Q: The target is a DUF2584 domain-containing protein from Bacillaceae: MSMPMSIEWKLLTHGREKRLLHQQNMFEIEFSGYKLFPINQEIEIKRHHDSDQIGSGKIVEISWKEERTVCTYQLLSLYNVN

The starting binder is a nanobody, numbered sequentially along its chain: QLQLVESGGGLVQAGGSLRLSCTASGSYILIGWFRQGPGKEREFVAVILSSNGAKYYVDSVKGRFTISRDNAKNTLYLQMNSLKSEDTAVYYCAALQKEGSDNIDYWGKGTRVTVSS

Computed backbone of the complex, before any changes:
């Protein structure tokens, strides 16, 4: 018996993040499938797998429903980007 | 080989409570509870990440279910309160043992929970 679920040690945004209205440095991002991110600790943020790190953040809430994962995270640092 | 043994399932009335237990025979990176209701696909219910002890719940059980762990006994618990008929399912203890795996591959035999109205 097996069930897909991946532990994600980095946040890959693919440009799909959305800034939350009226909250400084807060973002929401949705993924297909069940993904588990370490919450309430610093996590590396990249635009995609092969890109350089663009910043760091902290995931404060994760919701799972109908094979989708929605993360709410706080952007902690934004690095130099090309 | 990691072995997982569940207990604590049964018949309970809606609004009632039940506590499931799972004893593990080894180490793991992620362990938790999964369930499969009649005619439904398996879904995760709650998991603990071993590295930092963080607990994760599917939205439908937040505020009603509590996952916990007794590390001395290597035993995992699920306290299920305010039970509803839609919680009726076979509940499985399951774990991911190796870093880098994309699947939960270690499973107990399951314990049946039936919630009657």
């Amino acid at each position: 018996m097996s069930m897909p679920m991946s532990i994600e040690w980095k946040l890959l945004t693919h440009g799909r993040e959305k800034r939350l209205l009226h909250q400084q440095n807060m973002f929401e991002i949705e993924f297909s499938g069940y993904k588990l991110f370490p919450i309430n600790q610093e996590i590396e943020i990249k635009r995609h797998h092969d890109s350089d790190q663009i910043g760091s953040g902290k995931i404060v809430e994760i919701s799972w429903k109908e094979e989708r994962t929605v993360c709410t995270y706080q952007l902690l640092s934004l690095y130099n980007v090309n | 080989q990691l072995q997982l043994v569940e207990s604590g399932g049964g018949l309970v009335q809606a609004g009632g409570s039940l506590r499931l237990s799972c004893t593990a025979s080894g180490s793991y990176i992620l362990i938790g509870w999964f369930r499969q209701g009649p005619g439904k696909e398996r879904e995760f219910v709650a998991v603990i990440l071993s590295s930092n002890g963080a607990k994760y719940y599917v939205d439908s059980v937040k505020g009603r279910f509590t996952i916990s762990r007794d590390n001395a006994k290597n035993t995992l618990y699920l306290q299920m309160n305010s039970l509803k008929s839609e919680d009726t399912a076979v509940y499985y203890c399951a774990a991911l043992q190796k870093e880098g795996s994309d699947n939960i591959d270690y499973w107990g035999k399951g314990t049946r929970v039936t919630v009657s109205s």

A: All structures here, and all verdicts on whether a mutation helps, hurts or leaves binding alone, are computed rather than measured.

Q: What does N52L+I104R do to the binder in the first trial?

A: It is predicted to impair binding severely. In the parent, the best design so far, N52 in CDR2 hydrogen-bonds to target Q41, while I104 in CDR3 pairs its backbone with target M3 and rests against target M5. The variant has no reliable pose, so its contacts are unknown. A charged arginine plausibly suits the methionine poorly, but neither mutation is isolated.

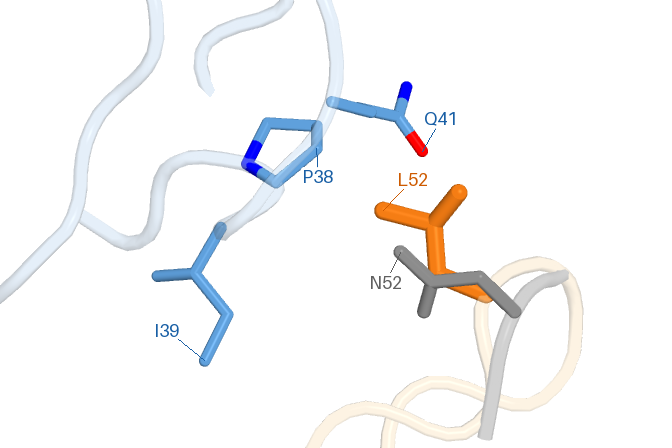
N52L near target P38, I39 and Q41, with the variant laid onto the parent's pose, the old side chain gray, the new one orange and target residues blue. Only one of the repeated predictions is pictured each time, with dashes for its possible hydrogen bonds; the description keeps to bonds found in a majority of the models.

Q: What about N52W+Y56L?

A: The modelled interaction gets much weaker. The parent's Y56, just past CDR2, lies against target L36, F37, I39, I62 and W64 and hydrogen-bonds to the backbone of F37 and I39. Leucine lacks both ring and hydroxyl, and tryptophan adds bulk at position 52. Either could matter, since the variant cannot be placed with confidence.

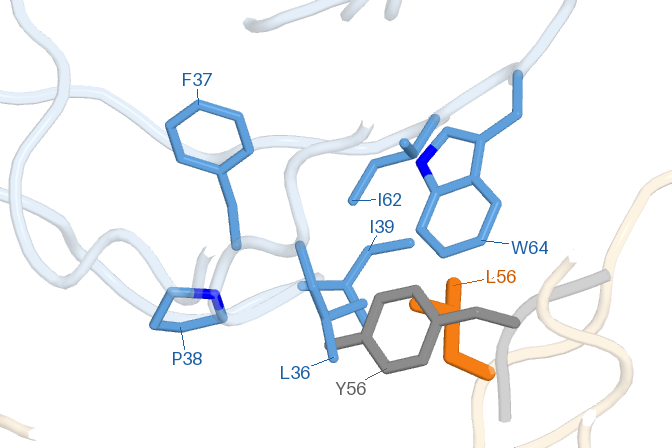
Y56L among target L36, F37, P38, I39, I62 and W64.

Q: And Y56L by itself?

A: This is predicted to impair binding, though less than the pair, suggesting that N52W adds harm there. Leucine still touches target L36, I39 and W64 but loses the hydrogen bonds and the packing with F37 and I62. The pose shifts: among other changes, binder I29 reaches target W9, and binder D102 loses its backbone bond to target M5. Hydrophobicity alone seems insufficient at position 56.

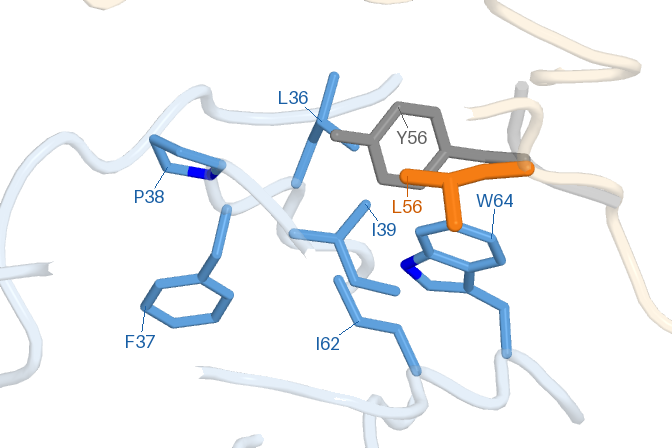
Y56L with target L36, F37, P38, I39, I62 and W64.

Q: How does L30N, in CDR1, fare?

A: Predicted binding is greatly impaired. The parent's L30 sits against target I7 and L36, both hydrophobic strand residues. No dependable pose emerges with asparagine, which is similar in size but polar and probably finds no partner for its amide on that patch.

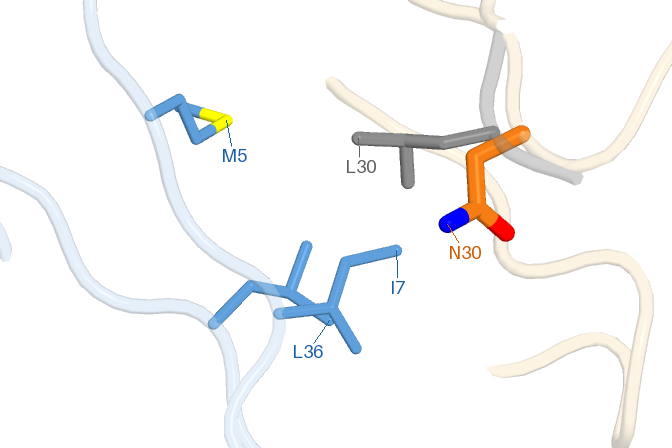
L30N laid onto the parent's pose, beside target M5, I7 and L36.

Q: What happens with D102I in CDR3?

A: The modelled interaction gets weaker. Binder D102 makes a backbone-to-backbone hydrogen bond with target M5, which isoleucine could in principle keep. The variant's placement is uncertain, and the contacts do not explain the loss.

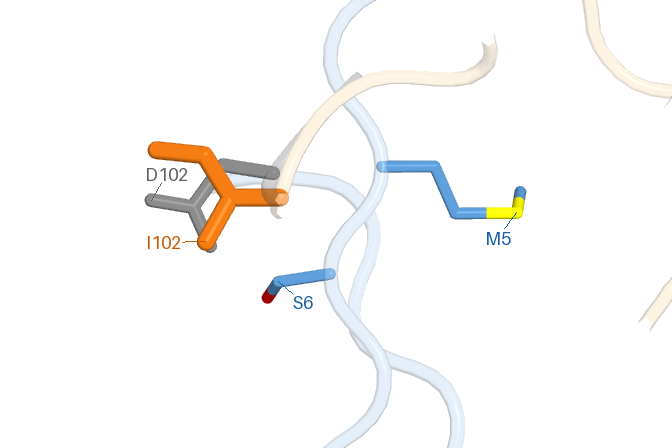
D102I laid onto the parent's pose, next to target M5 and S6.

Q: What is the result of Y56I+N103T?

A: Together they are predicted to impair binding sharply. Isoleucine cannot supply the tyrosine's side-chain hydrogen bonding, and threonine may disturb the bond between binder N103 and target S2. Without a trustworthy pose, both explanations remain inferences, although the first agrees with Y56L.

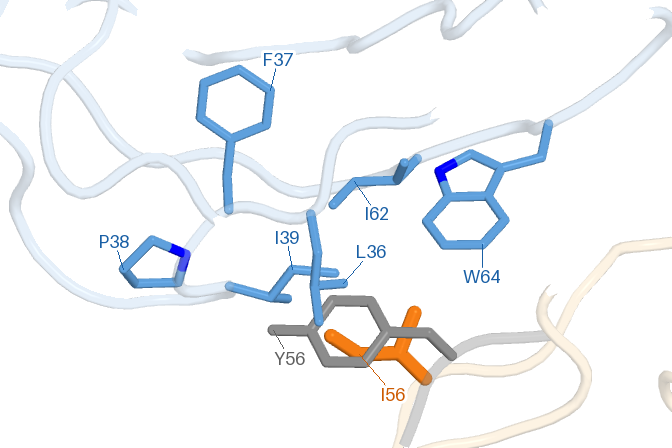
Y56I surrounded by target L36, F37, P38, I39, I62 and W64.

Q: And N103Y+D105A, both in CDR3?

A: The modelled interaction becomes far weaker. In the parent, both residues hydrogen-bond to S2 in the target's N-terminal loop. Tyrosine may be too large for that spot, and alanine has no polar side chain to offer. The variant does not settle into a clear pose, and the two effects cannot be separated.

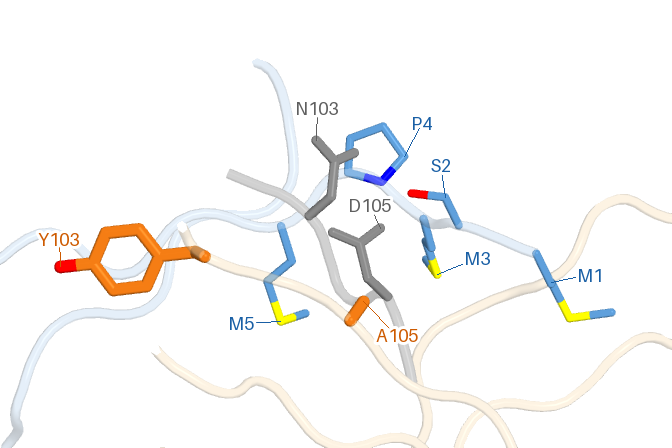
N103Y+D105A laid onto the parent's pose, along target M1 through M5.

Q: What does D102F+I104V give?

A: A much weaker modelled interaction. The parent's D102 and I104 pair with the backbone of target M5 and M3, respectively. A bulky ring at 102 might distort that pairing, and the shorter valine might cover M5 less well, but the new contacts cannot be read reliably.

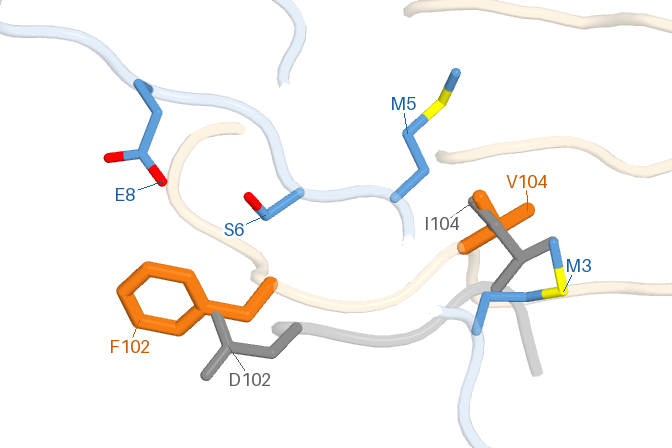
D102F+I104V with target M3, M5, S6 and E8.

Q: How about N52D+A54Y in CDR2?

A: The pair is predicted to impair binding. The parent's N52 bonds to target Q41, and its A54 only grazes target I39. The mutations bring a negative charge and a large ring to this edge of the interface. With no convincing pose, this trial alone cannot say which is responsible.

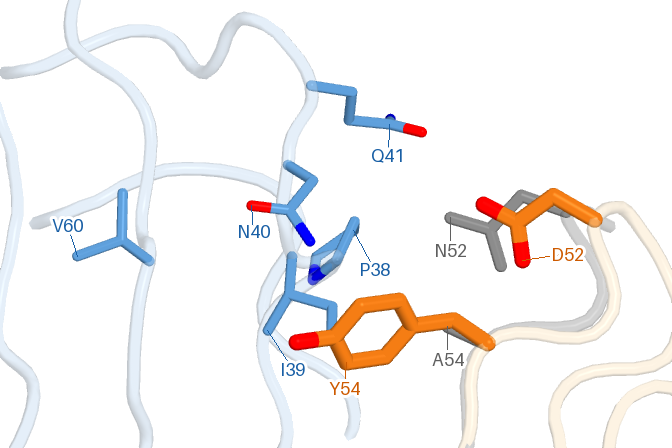
N52D+A54Y laid onto the parent's pose, near target P38, I39, N40, Q41 and V60.

Q: What comes of Y56T+S101A?

A: The modelled interaction weakens, and the variant's position on the target is unclear. Binder S101 only brushes target M5, so suspicion falls on the loss of Y56, without proof. Threonine has a hydroxyl but is probably too short to put it where tyrosine does.

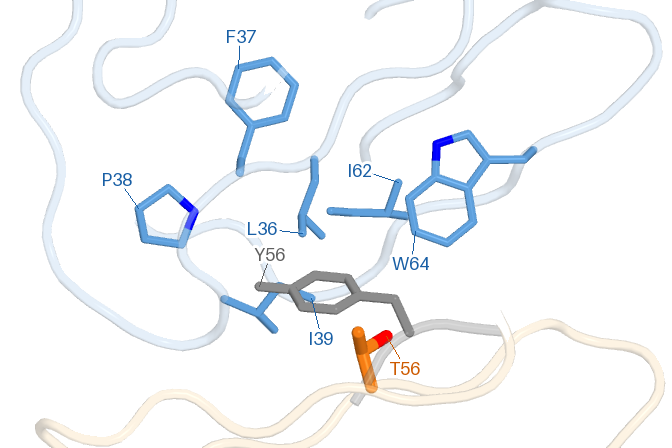
Y56T beside target L36, F37, P38, I39, I62 and W64.

Q: And N52D by itself?

A: It is predicted to improve binding, and this variant becomes the parent. The bond to target Q41 disappears, and D52 has no lasting target contact. Elsewhere, binder L30, F34 and V47 all gain packing against target M5, while binder L49 leaves target L36 and P38, and Y56 stops packing against target F37. The benefit may come from this closer fit around M5. The comparison also points to A54Y as the harmful part of N52D+A54Y.

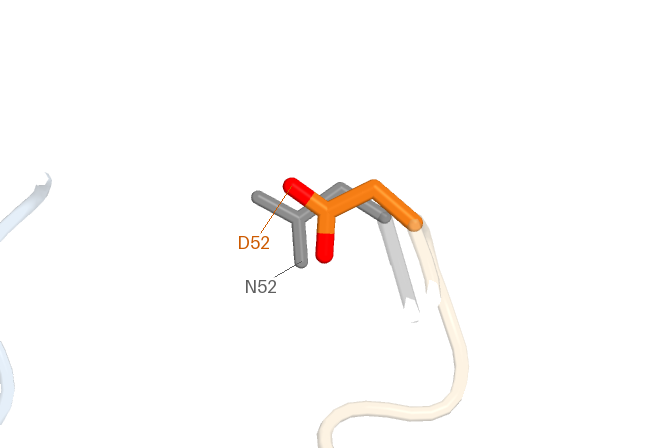
N52D with the old binder laid onto the new pose and no target residue close enough to draw.

Q: With D52 carried forward, what does K98R do?

A: Predicted binding is essentially unchanged, so the parent keeps K98. Neither lysine nor arginine at this CDR3 position holds a steady contact with the target, and the charge is preserved. Binder Y56 regains its packing against target F37, with no evident benefit.

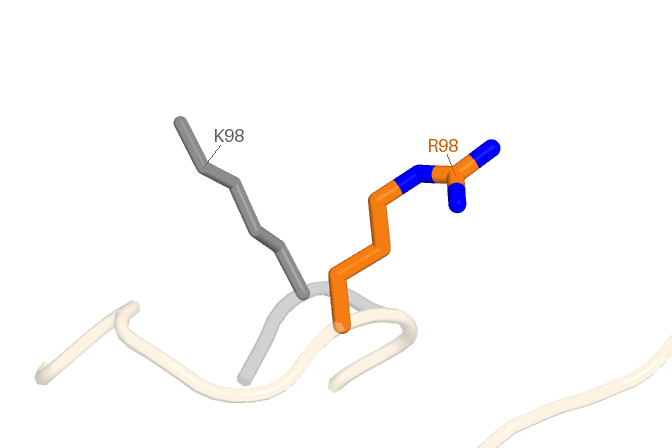
K98R, with no target residue near enough to be shown.

Q: What about S51N+S101G?

A: The modelled interaction gets stronger, and both mutations join N52D in the parent. In CDR2, N51 lightly touches target W9, where serine had no stable contact. In CDR3, G101 skims target M5 and S6 much as serine did.

Nearby, binder N103 trades its packing against target M3 for a hydrogen bond to that residue's backbone, I104 gains packing with M3, and W107 loses its bond to the backbone of target M1. Glycine's flexibility may help CDR3 settle, but neither mutation can be credited alone.

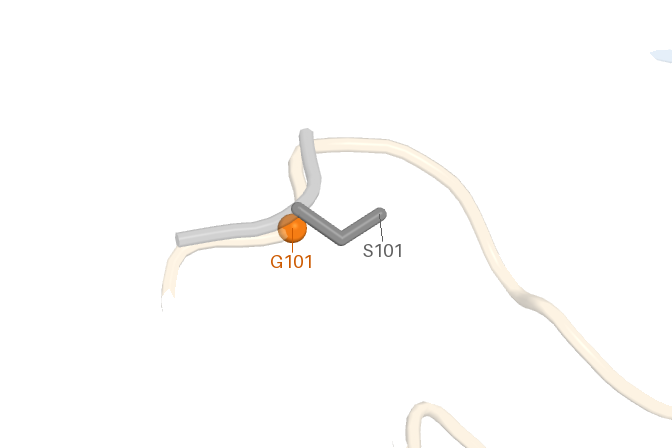
S101G, with no target residue within drawing range.

Q: How does N103D fare on this parent?

A: It is predicted to impair binding. Aspartate keeps the bond to the backbone of target M3, lies against S2 and M3, and adds a backbone bond with M5, while binder D59 gains a bond to target S63. However, the hydrogen bond to target S2 is gone. That loss, or the cost of partly burying a charge, may outweigh the added contacts.

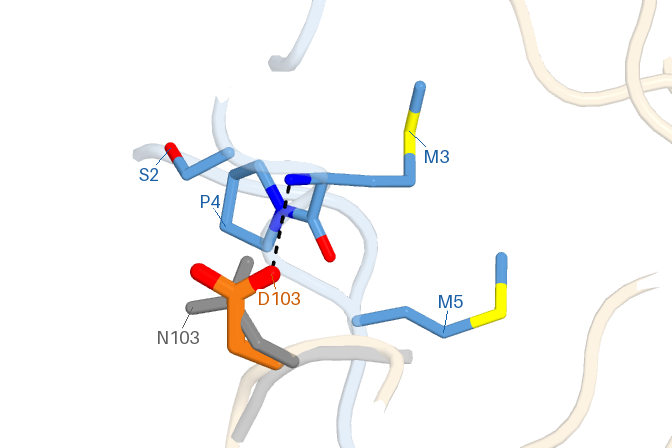
N103D alongside target S2, M3, P4 and M5.

Q: What follows from Y56F+N103F?

A: The modelled interaction gets far weaker. In this parent, Y56 touches target L36 and W64 and bonds to the backbone of F37, while N103 bonds to target S2 and M3. Phenylalanine removes the polar group from both side chains. No reliable pose is found, and the cost of losing the tyrosine hydroxyl alone remains unknown.

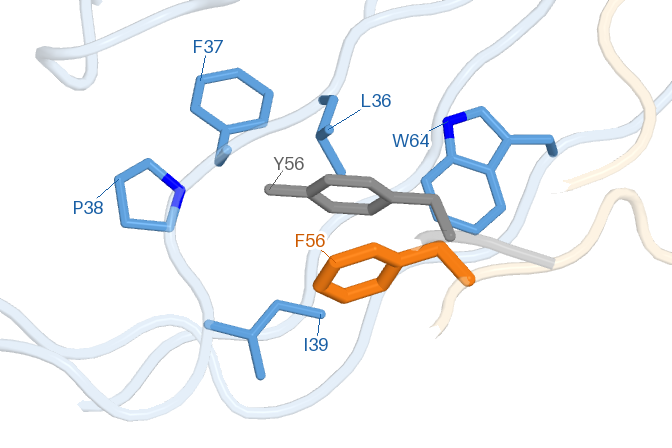
Y56F with target L36, F37, P38, I39 and W64.

Q: And I29T+D102E?

A: These are predicted to impair binding heavily. The parent's I29, in CDR1, rests against target I7, which threonine hardly reaches. E102 keeps the backbone bond with target M5, but binder N103 loses its bond to the backbone of target M3, while D59 gains one to target S63. Poorer hydrophobic cover and a disturbed CDR3 could both contribute.

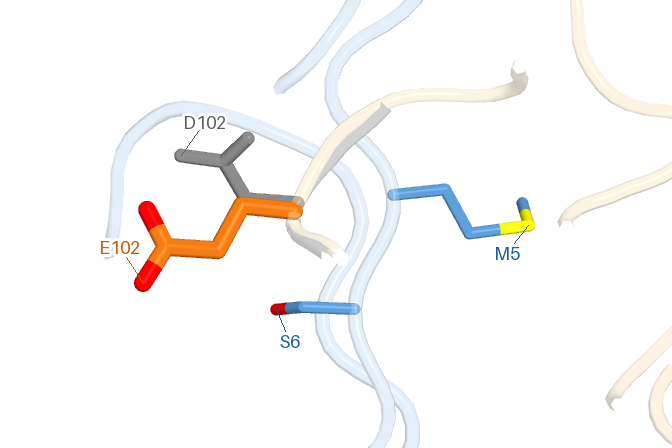
D102E next to target M5 and S6.

Q: What does L30P do?

A: It greatly weakens the modelled interaction. The parent's L30 lies against target M5 and I7, whereas the variant cannot be placed with any certainty. Proline has less reach and constrains the backbone. Taken with L30N, this suggests that the position needs a hydrophobic side chain of about leucine's length.

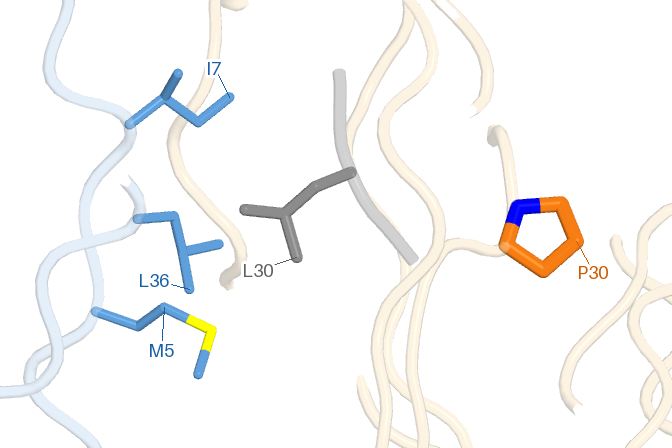
L30P laid onto the parent's pose, near target M5, I7 and L36.

Q: Which design comes out best overall?

A: The one carrying S51N+N52D+S101G: QLQLVESGGGLVQAGGSLRLSCTASGSYILIGWFRQGPGKEREFVAVILSNDGAKYYVDSVKGRFTISRDNAKNTLYLQMNSLKSEDTAVYYCAALQKEGGDNIDYWGKGTRVTVSS

Its modelled interaction is much stronger than the starting design's, and the interface is predicted with moderate confidence.

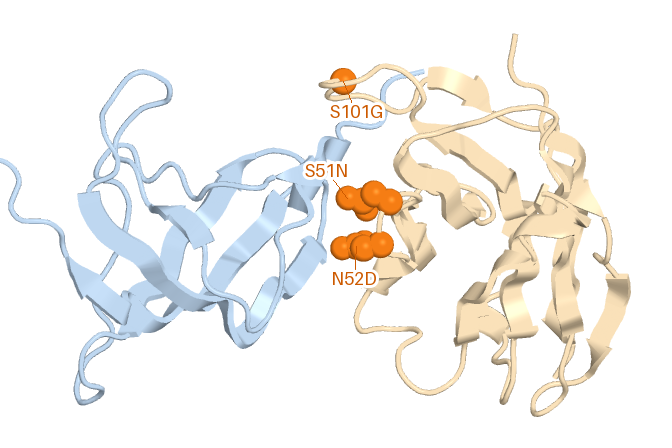
The whole final complex, with the target pale blue, the binder pale orange and the side chains that differ from the start as orange spheres.

Q: What does this target want from a binder?

A: The predictions favor hydrophobic cover for target M3, M5, I7, L36 and W64. Binder I29, L30 and L49 meet I7 with aliphatic side chains. Binder L30, F34, F44, V47 and I104 surround M5, with F44 also reaching target Y34 and W64, while F34, R42, I104 and W107 cover M3. Several of these are never varied, so their importance rests on contacts alone.

They also favor hydrogen bonds to the target's backbone. Tyrosine at binder position 56 combines one to target F37 with packing against L36 and W64. In CDR3, D102 and I104 pair with target M5 and M3, and a neutral amide at 103 bonds to S2 and M3. At the margins, the preference is for aspartate at 52 and for N51 together with G101, although these make little direct contact.

The predictions argue against asparagine or proline at 30, replacing the tyrosine at 56, a bulky ring at 54 and a negative charge at 103. They also favor keeping D102, since every variant that replaces it fares worse, even though its bond to the target uses only the backbone.